Side-chain changes in a nanobody against a Hymenobacter core-binding domain protein

Target, a core-binding (CB) domain-containing protein from Hymenobacter: MLHTAAFTTWMLNQGYPPKTPRAYLRDIERAVARTGVALEPISVANTNQLLHRIDNESLARTRKQISNDKSAVNCYHEFRTGLALPGYKRRGAQLAAAV

Starting nanobody, numbered sequentially along the chain: QVQLQESGGGLVAAGGSLRLSCAASGNISSIDRMGWYRQAPGKERELVASIFKSGIILYADSVKGRFTISRDNAKNTVYLAMASLKPEDTAVYYCAAFELRPSSGSRPRYLRFDYWGQGTQVTVSS

Predicted starting complex, target first:
Amino acid sequence: MLHTAAFTTWMLNQGYPPKTPRAYLRDIERAVARTGVALEPISVANTNQLLHRIDNESLARTRKQISNDKSAVNCYHEFRTGLALPGYKRRGAQLAAAV
Amino acid sequence: QVQLQESGGGLVAAGGSLRLSCAASGNISSIDRMGWYRQAPGKERELVASIFKSGIILYADSVKGRFTISRDNAKNTVYLAMASLKPEDTAVYYCAAFELRPSSGSRPRYLRFDYWGQGTQVTVSS
């Protein structure tokens, strides 16, 4: 089960536009339904499995549609864990390590 | 810049309890969330529990019902109460804090910084 209310609150606190949390949640829910790959319970493995299934849709979906789905999934993972997946840069933010 | 000081680790028998503390100092006004992570030898660092500035709390499934995260805003300190400890809870426990700072009105809108404590060893004997 997605943590929809907490994710929405967190995204708004991160400075995302007011409509973006609902759009991301819709993208994630549709991707889960379409691929059959659950995102909860959250883990690097589950998140990567879903992302790989989304990438495998390249013949059926546009590059922009795939990118939007991947951004939503990565954003949710960062919300849940506090950590970005390796190699992912969240739109509108830059990760920096503490000294 | 944010400094984190952990304390409270140690050796405890299975079924026992410990409480970890993480005192935050420095410029903490932009801290969005704080949390506890752990790393056992040969394993990846994993989230144990986090508390957001809003008061939202998230736990790893493996500790839910046994561990409690809390915050004392007057002391800028986050606690992890660990009960019913198991040998598989043995790890180095790290406090982390995550800061968002606004950027200069262009993209990205926010810069994100993470800060980590030195780690404290928790060892649960059978």
């Amino acid at each position: 089960m997605l943590h929809t209310a907490a994710f929405t609150t967190w995204m708004l606190n991160q400075g995302y536009p007011p409509k973006t949390p609902r759009a991301y949640l819709r993208d994630i829910e549709r991707a889960v339904a379409r691929t059959g790959v659950a995102l909860e319970p959250i883990s690097v493995a589950n998140t990567n499995q879903l992302l790989h299934r989304i990438d495998n849709e390249s013949l059926a979906r546009t590059r922009k549609q795939i990118s939007n789905d991947k951004s939503a999934v990565n954003c949710y993972h960062e919300f849940r864990t506090g950590l970005a997946l390796p190699g992912y840069k969240r739109r509108g933010a830059q990760l920096a390590a503490a000294v | 810049q944010v400094q984190l000081q952990e304390s409270g680790g140690g050796l405890v028998a299975a079924g026992g309890s410990l409480r970890l503390s993480c005192a935050a100092s420095g410029n903490i006004s932009s801290i969005d969330r704080m949390g506890w992570y752990r790393q056992a030898p040969g394993k990846e660092r994993e989230l144990v529990a986090s508390i957001f500035k809003s008061g939202i709390i998230l736990y790893a499934d493996s500790v839910k019902g046994r561990f409690t995260i809390s915050r004392d805003n007057a002391k800028n300190t986050v606690y992890l109460a660990m009960a019913s400890l198991k040998p598989e809870d043995t790890a180095v426990y790290y406090c982390a804090a995550f800061e968002l700072r606004p950027s200069s009105g262009s993209r990205p809108r926010y810069l994100r910084f993470d800060y980590w404590g030195q780690g404290t060893q928790v060892t649960v004997s059978s």

All structures and effects on binding described here were predicted computationally, and none was measured at the bench.

1. F52D sharply decreased predicted affinity. Phe52, in the binder's CDR2, had rested against the target's Trp10 and Phe79, and the mutant could not be placed reliably. A small, charged aspartate probably could neither cover these aromatic rings nor tolerate burial beside them.

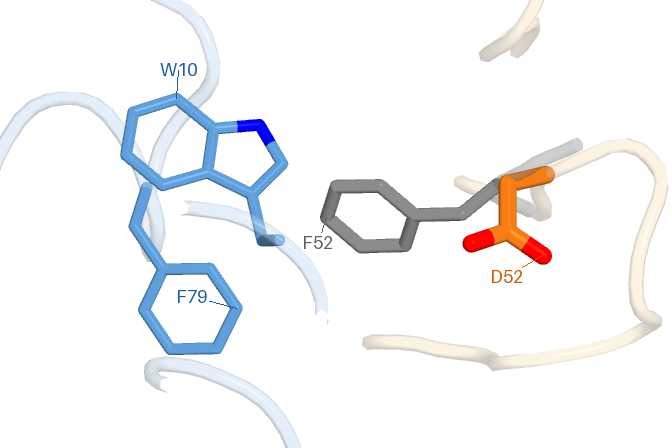
F52D on the earlier pose near target Trp10 and Phe79, with the old side chain gray, the new one orange and target residues blue. The close-ups each come from a single predicted structure, whose polar contacts are dashed; some don't hold up in repeat predictions, and the text doesn't count them.

2. F98L also caused a large decrease in predicted affinity. Phe98 in CDR3 had lain against target Gly82 and Leu83, and with leucine no dependable pose emerged. Hydrophobicity alone seemed insufficient, perhaps because a flat ring fits better over the backbone that glycine leaves exposed.

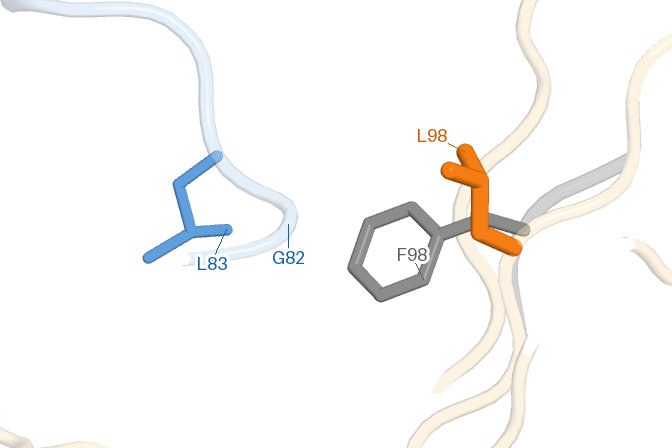
F98L beside target Gly82 and Leu83.

3. With R33Y+D114I+Y115W, predicted affinity fell steeply and the binding mode became uncertain. Arg33 in CDR1 had hydrogen-bonded to the backbone of target Glu78 and Phe79 and touched Gly82, whereas Asp114 and Tyr115 in CDR3 made little or no contact. Losing arginine's hydrogen bonds was a plausible cause, although it was not isolated.

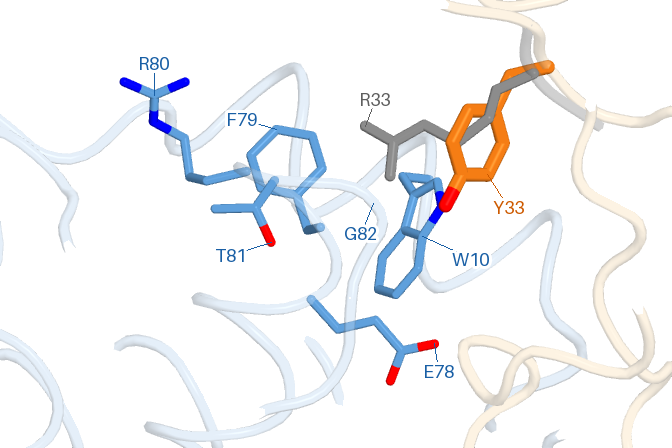
R33Y on the earlier pose, near target Glu78, Phe79 and Gly82.

4. Predicted affinity decreased greatly for Y110V+L111M+D114G, all in CDR3. Tyr110 had contacted target Gln14 and Gly15 and shared a backbone hydrogen bond with Gly92, while the binder's Leu111 and Asp114 only grazed the target. The mutant lacked a credible pose, leaving the responsible change unknown.

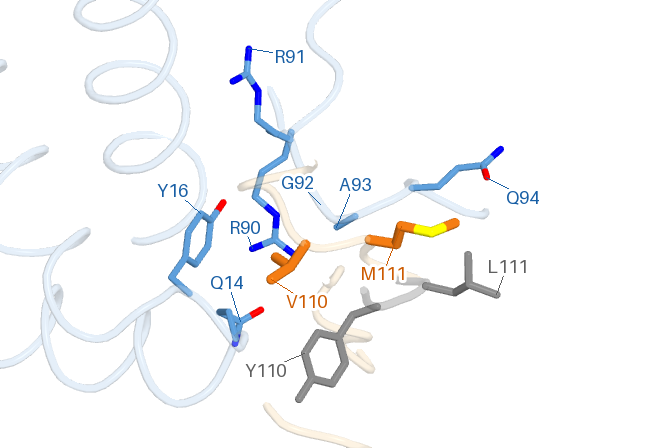
Y110V+L111M on the earlier pose, near target Gln14, Gly92 and Gln94.

5. Y110R increased predicted affinity and became the working design. Arginine only brushed target Gln14, giving up tyrosine's contacts with Gly15 and Gly92. The binder shifted, so that its framework Asp61 reached target Pro41 and its Asp32 lost a hydrogen bond to Gln14. The benefit may have come from this repositioning, since the local contacts did not explain it.

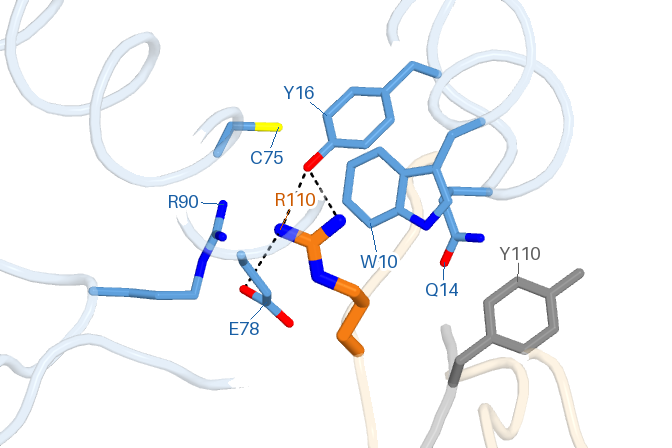
Y110R near target Gln14, Tyr16 and Glu78, with the old binder laid onto the new pose.

6. M34T+S54N+P108K increased predicted affinity further, and all three changes were carried into the working design. Position 34 in CDR1 stayed clear of the target, Asn54 in CDR2 newly grazed target Thr9, and Lys108 in CDR3 skimmed only Gly15 where proline had skimmed Gln14 through Tyr16. Such light contacts accounted for neither the gain nor each change's share in it.

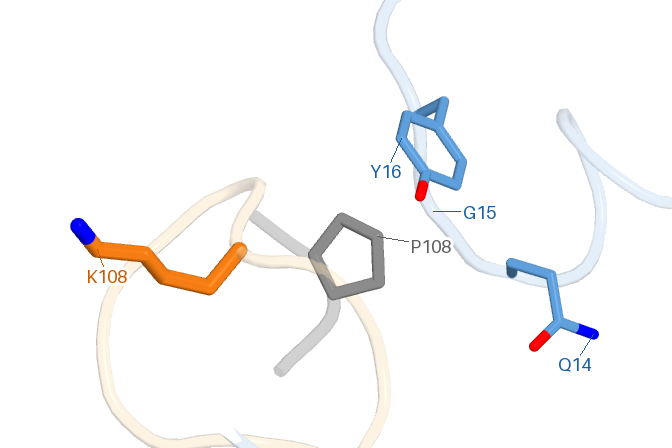
P108K beside target Gln14, Gly15 and Tyr16.

7. S103P+G105P+R107Y decreased predicted affinity. None of these CDR3 positions touched the target consistently, before or after. The effect was presumably indirect, possibly because proline restricts the shapes a loop can adopt.

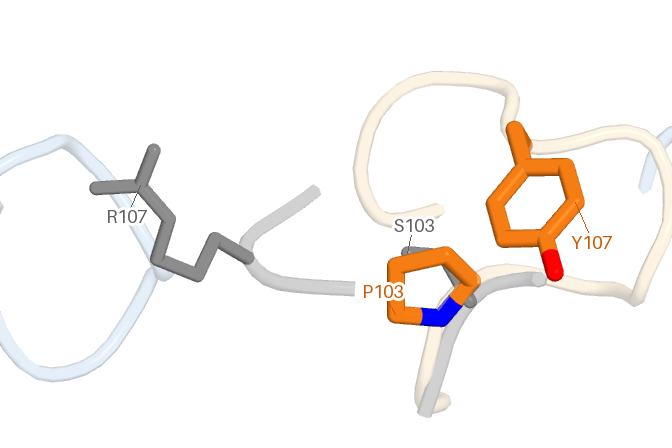
S103P and R107Y, with no target residue close enough to be drawn.

8. A large decrease in predicted affinity followed L100N+R109Y+R112Y, which had no reliable pose. In CDR3, Leu100 had rested on target Gln14, and Arg109 had lain against Tyr16 and hydrogen-bonded to it. Arg112 had formed a salt bridge with target Glu78 and a hydrogen bond to the Gly82 backbone, despite the like charge of target Arg90 nearby. Tyrosine could not replace that ion pair, though any of the losses might have mattered.

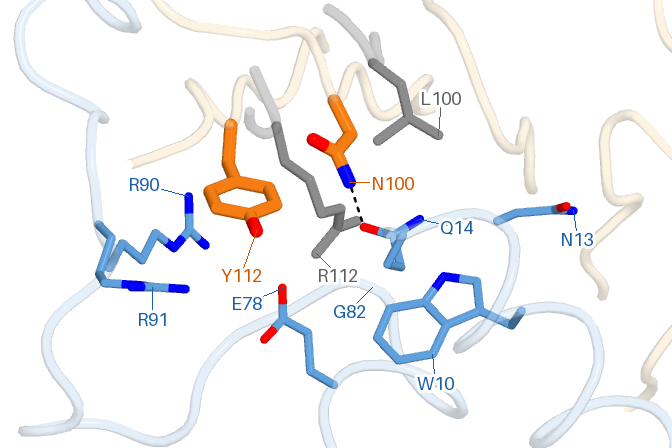
R112Y+L100N near target Gln14, Glu78, Gly82 and Arg90.

9. Y59I+R109S+R110K lowered predicted affinity substantially. Lys110 kept the contact and backbone hydrogen bond that Arg110 by then made with target Gln14. Ser109 still touched target Tyr16 but lost the hydrogen bond, and Ile59 in CDR2 lost the bond from its backbone to target Arg80. The binder also moved, separating its Asp32 from target Asn13 and its Asp61 from Pro41, so the damage appeared distributed.

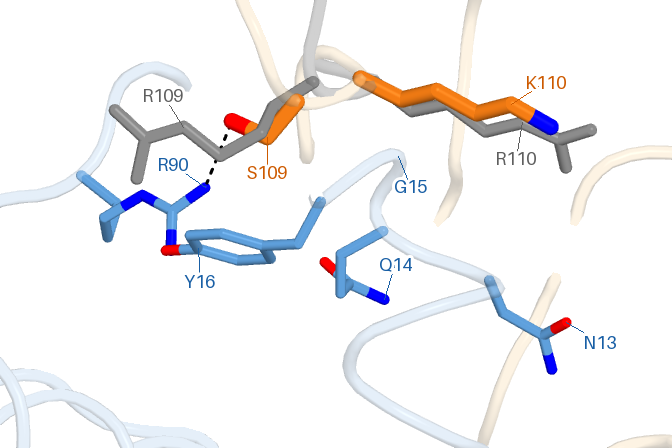
R109S+R110K beside target Gln14 and Tyr16.

10. For I56F+L58R+L111M, predicted affinity decreased markedly and no pose was convincing. In CDR2, Ile56 had contacted target Ala6, and Leu58 had lain against Phe79 and Arg80, while Leu111 in CDR3 had no persistent contact. Crowding at Ala6 or a positive charge beside Arg80 could each have been unfavorable.

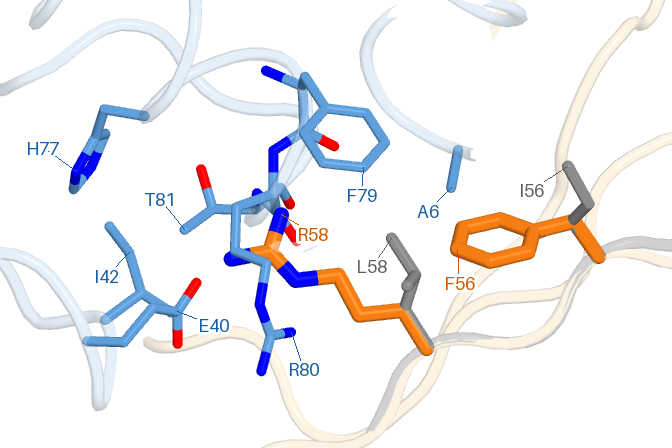
L58R+I56F on the earlier pose, near target Ala6, Phe79 and Arg80.

11. F98R decreased predicted affinity sharply. A flexible, charged side chain replaced the ring over target Gly82 and Leu83, and the complex could no longer be modelled with confidence. Together with F98L, this suggested a need for both phenylalanine's shape and its nonpolar surface.

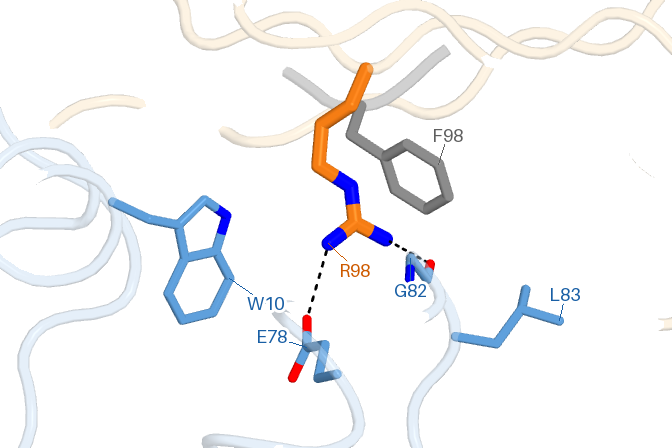
F98R beside target Gly82 and Leu83.

12. Predicted affinity dropped far with R33V+R112Y+F113P, and the pose was unresolved. The changes removed Arg33, now hydrogen-bonded to the backbone of target Phe79 and Arg80, along with Arg112's salt bridge to Glu78 and the CDR3 ring that touched target Ala96. Losing two polar anchors at once probably contributed.

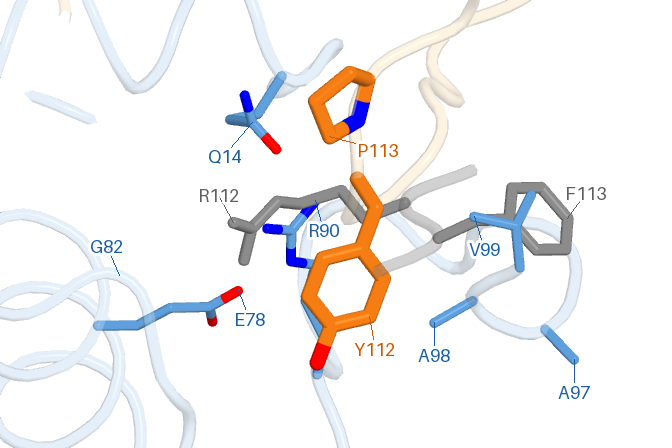
R112Y+F113P near target Glu78, Gly82 and Ala97.

13. D32L+R33Y+L58T likewise produced a large decrease in predicted affinity, without a trustworthy pose. Leucine could not reproduce the hydrogen bond from Asp32 in CDR1 to target Asn13. The binder's Arg33 and Leu58 had both engaged target Phe79 and Arg80, so their replacement may have weakened that site from two directions.

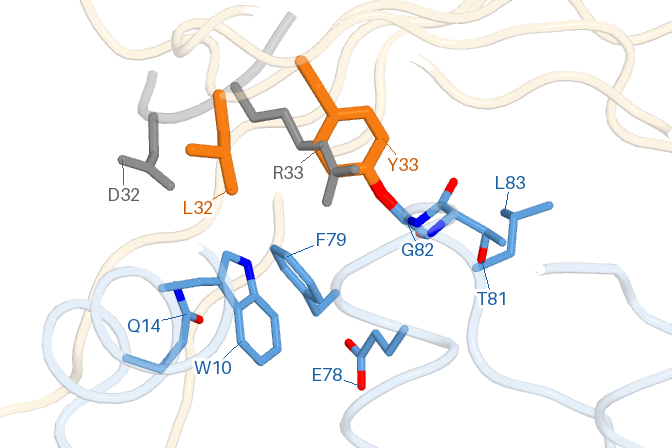
R33Y+D32L near target Gln14, Glu78 and Phe79.

14. S103P alone decreased predicted affinity. Proline reached target Leu95, which serine had not, but the binder shifted. Its Asp32, Arg33 and Arg101 gained interactions with target Gln14, Gly82 and Glu78, respectively, while its Arg33, Leu47 and Asp61 lost those with Arg80, Thr81 and Pro41. The new contacts apparently did not repay the losses.

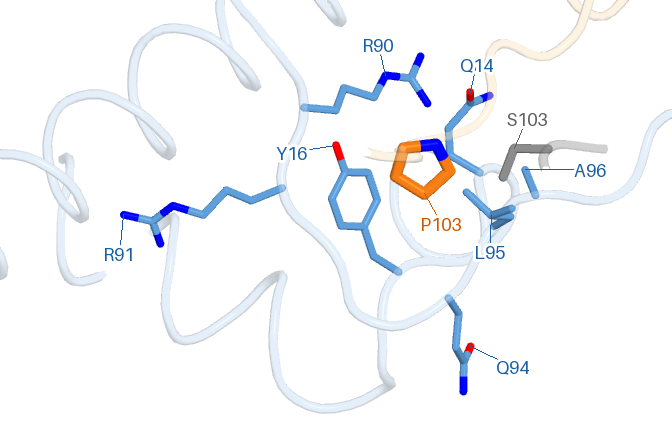
S103P near target Gln94 and Leu95, with the old binder laid onto the new pose.

15. S106R left predicted affinity essentially unchanged and was not adopted. Neither residue at this CDR3 position engaged the target, which probably left the added charge in solvent. The binder's Arg110 lost its packing against target Gln14 at no evident cost.

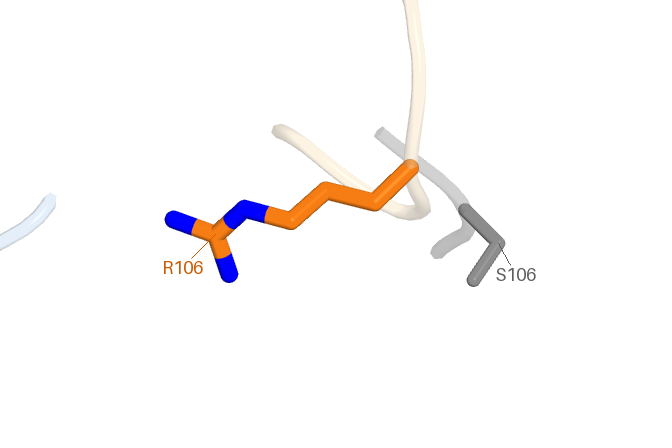
S106R, with no target residue close enough to be drawn.

16. R109G decreased predicted affinity. Arginine had both covered target Tyr16 and hydrogen-bonded to it, whereas glycine merely grazed Gln14 and Gly15. This isolated change supported a role for a long, hydrogen-bonding side chain here, although glycine may also have loosened the loop.

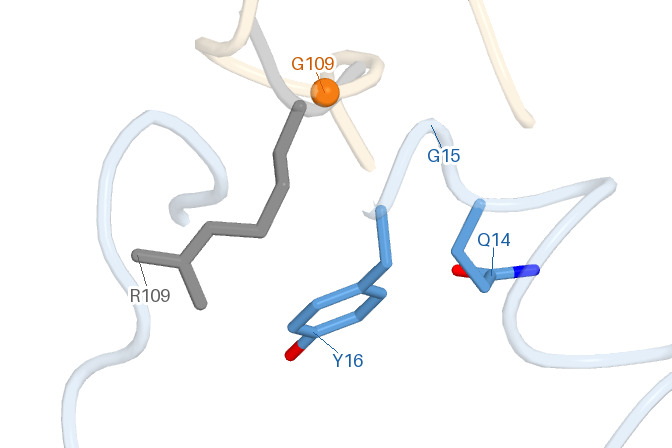
R109G beside target Gln14, Gly15 and Tyr16.

17. Predicted affinity was about the same with R107Y, and the working design was retained. Neither side chain held a contact with the target. The decrease in mutant 7 therefore more likely arose from its prolines, of which S103P was unfavorable by itself.

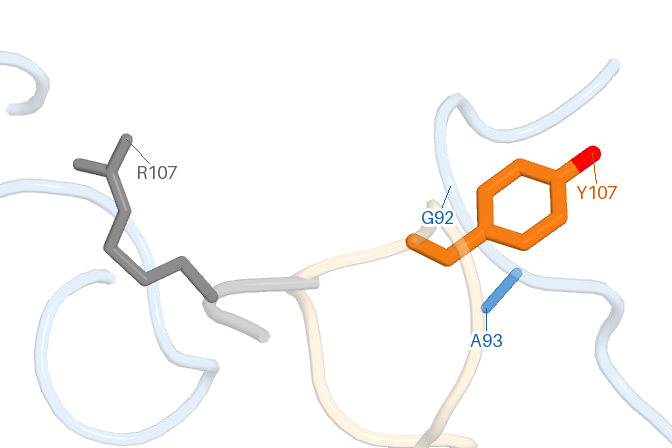
R107Y near target Gly92 and Ala93, with the old binder laid onto the new pose.

18. L111S greatly decreased predicted affinity, although neither residue made lasting contact with the target. The binder moved, and its Asp32, Arg33 and Arg101 gained the same interactions as in mutant 14. However, its Tyr37 left target Leu83, its Arg109 no longer lay against Tyr16, and its Arg110 lost the backbone bond to Gln14. Leucine may have supported the CDR3 conformation that positions its neighbors.

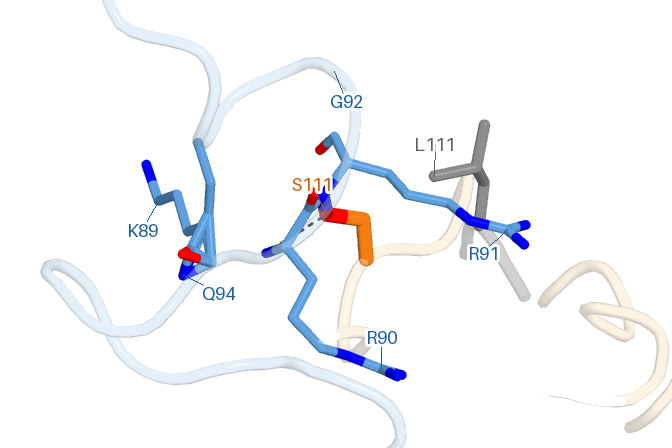
L111S near target Arg90, Gly92 and Gln94, with the old binder laid onto the new pose.

19. R33L+K108Y+R109V brought a steep decrease in predicted affinity and no dependable pose. Aliphatic side chains could not supply the hydrogen bonds from Arg33 to the target backbone or from Arg109 to Tyr16, while Lys108 had only skimmed target Gly15. The result fitted earlier losses at these arginines without separating their effects.

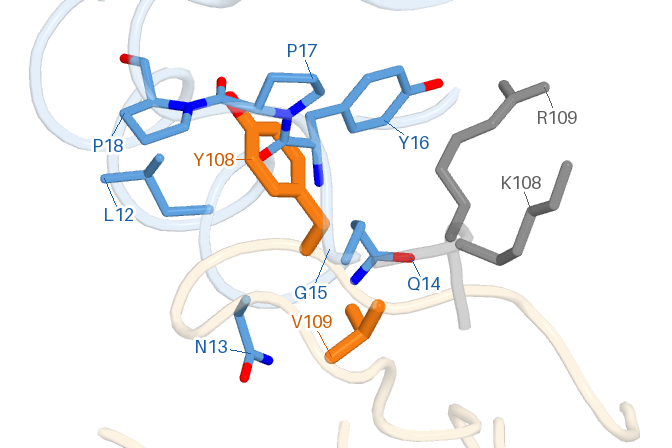
R109V+K108Y on the earlier pose, near target Gly15 and Tyr16.

The best design overall was mutant 6, carrying M34T+S54N+P108K+Y110R. Its predicted affinity was far higher than that of the starting nanobody, and its interface was modelled with moderate confidence.

Final sequence: QVQLQESGGGLVAAGGSLRLSCAASGNISSIDRTGWYRQAPGKERELVASIFKNGIILYADSVKGRFTISRDNAKNTVYLAMASLKPEDTAVYYCAAFELRPSSGSRKRRLRFDYWGQGTQVTVSS

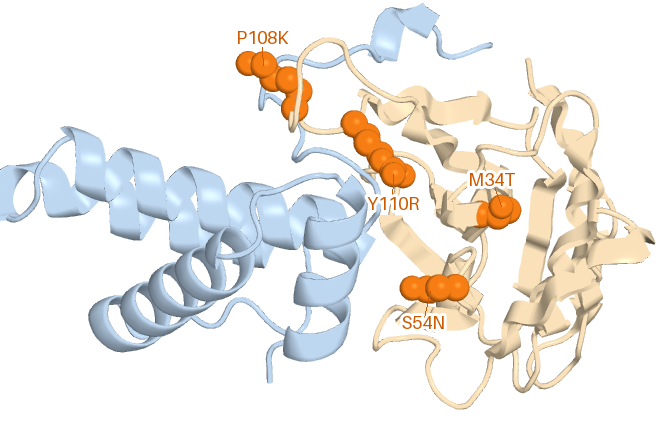
The final complex, with the target pale blue, the binder pale orange and side chains that differ from the start as orange spheres.

The predictions favored a binder that covered the target's nonpolar surfaces with aromatic rings: Phe52 against target Trp10, and Phe98 over Gly82 and Leu83. The binder's Ile56 and Leu58 extended this coverage to target Ala6, Phe79 and Arg80, while its framework Tyr37, Leu47 and Trp116 enclosed Thr81 and Leu83. Arginine was preferred at binder position 109, against target Tyr16, and over tyrosine at 110, beside Gln14. Arg33, bonded to the backbone of target Phe79 and Arg80, and Arg112, paired with Glu78, also appeared worth keeping, although they were only changed in combinations. The models disfavored charge at binder positions 52 and 98, leucine at 98, proline at 103, glycine at 109 and serine in place of Leu111. Positions 106 and 107 tolerated the changes tried but offered no predicted gain.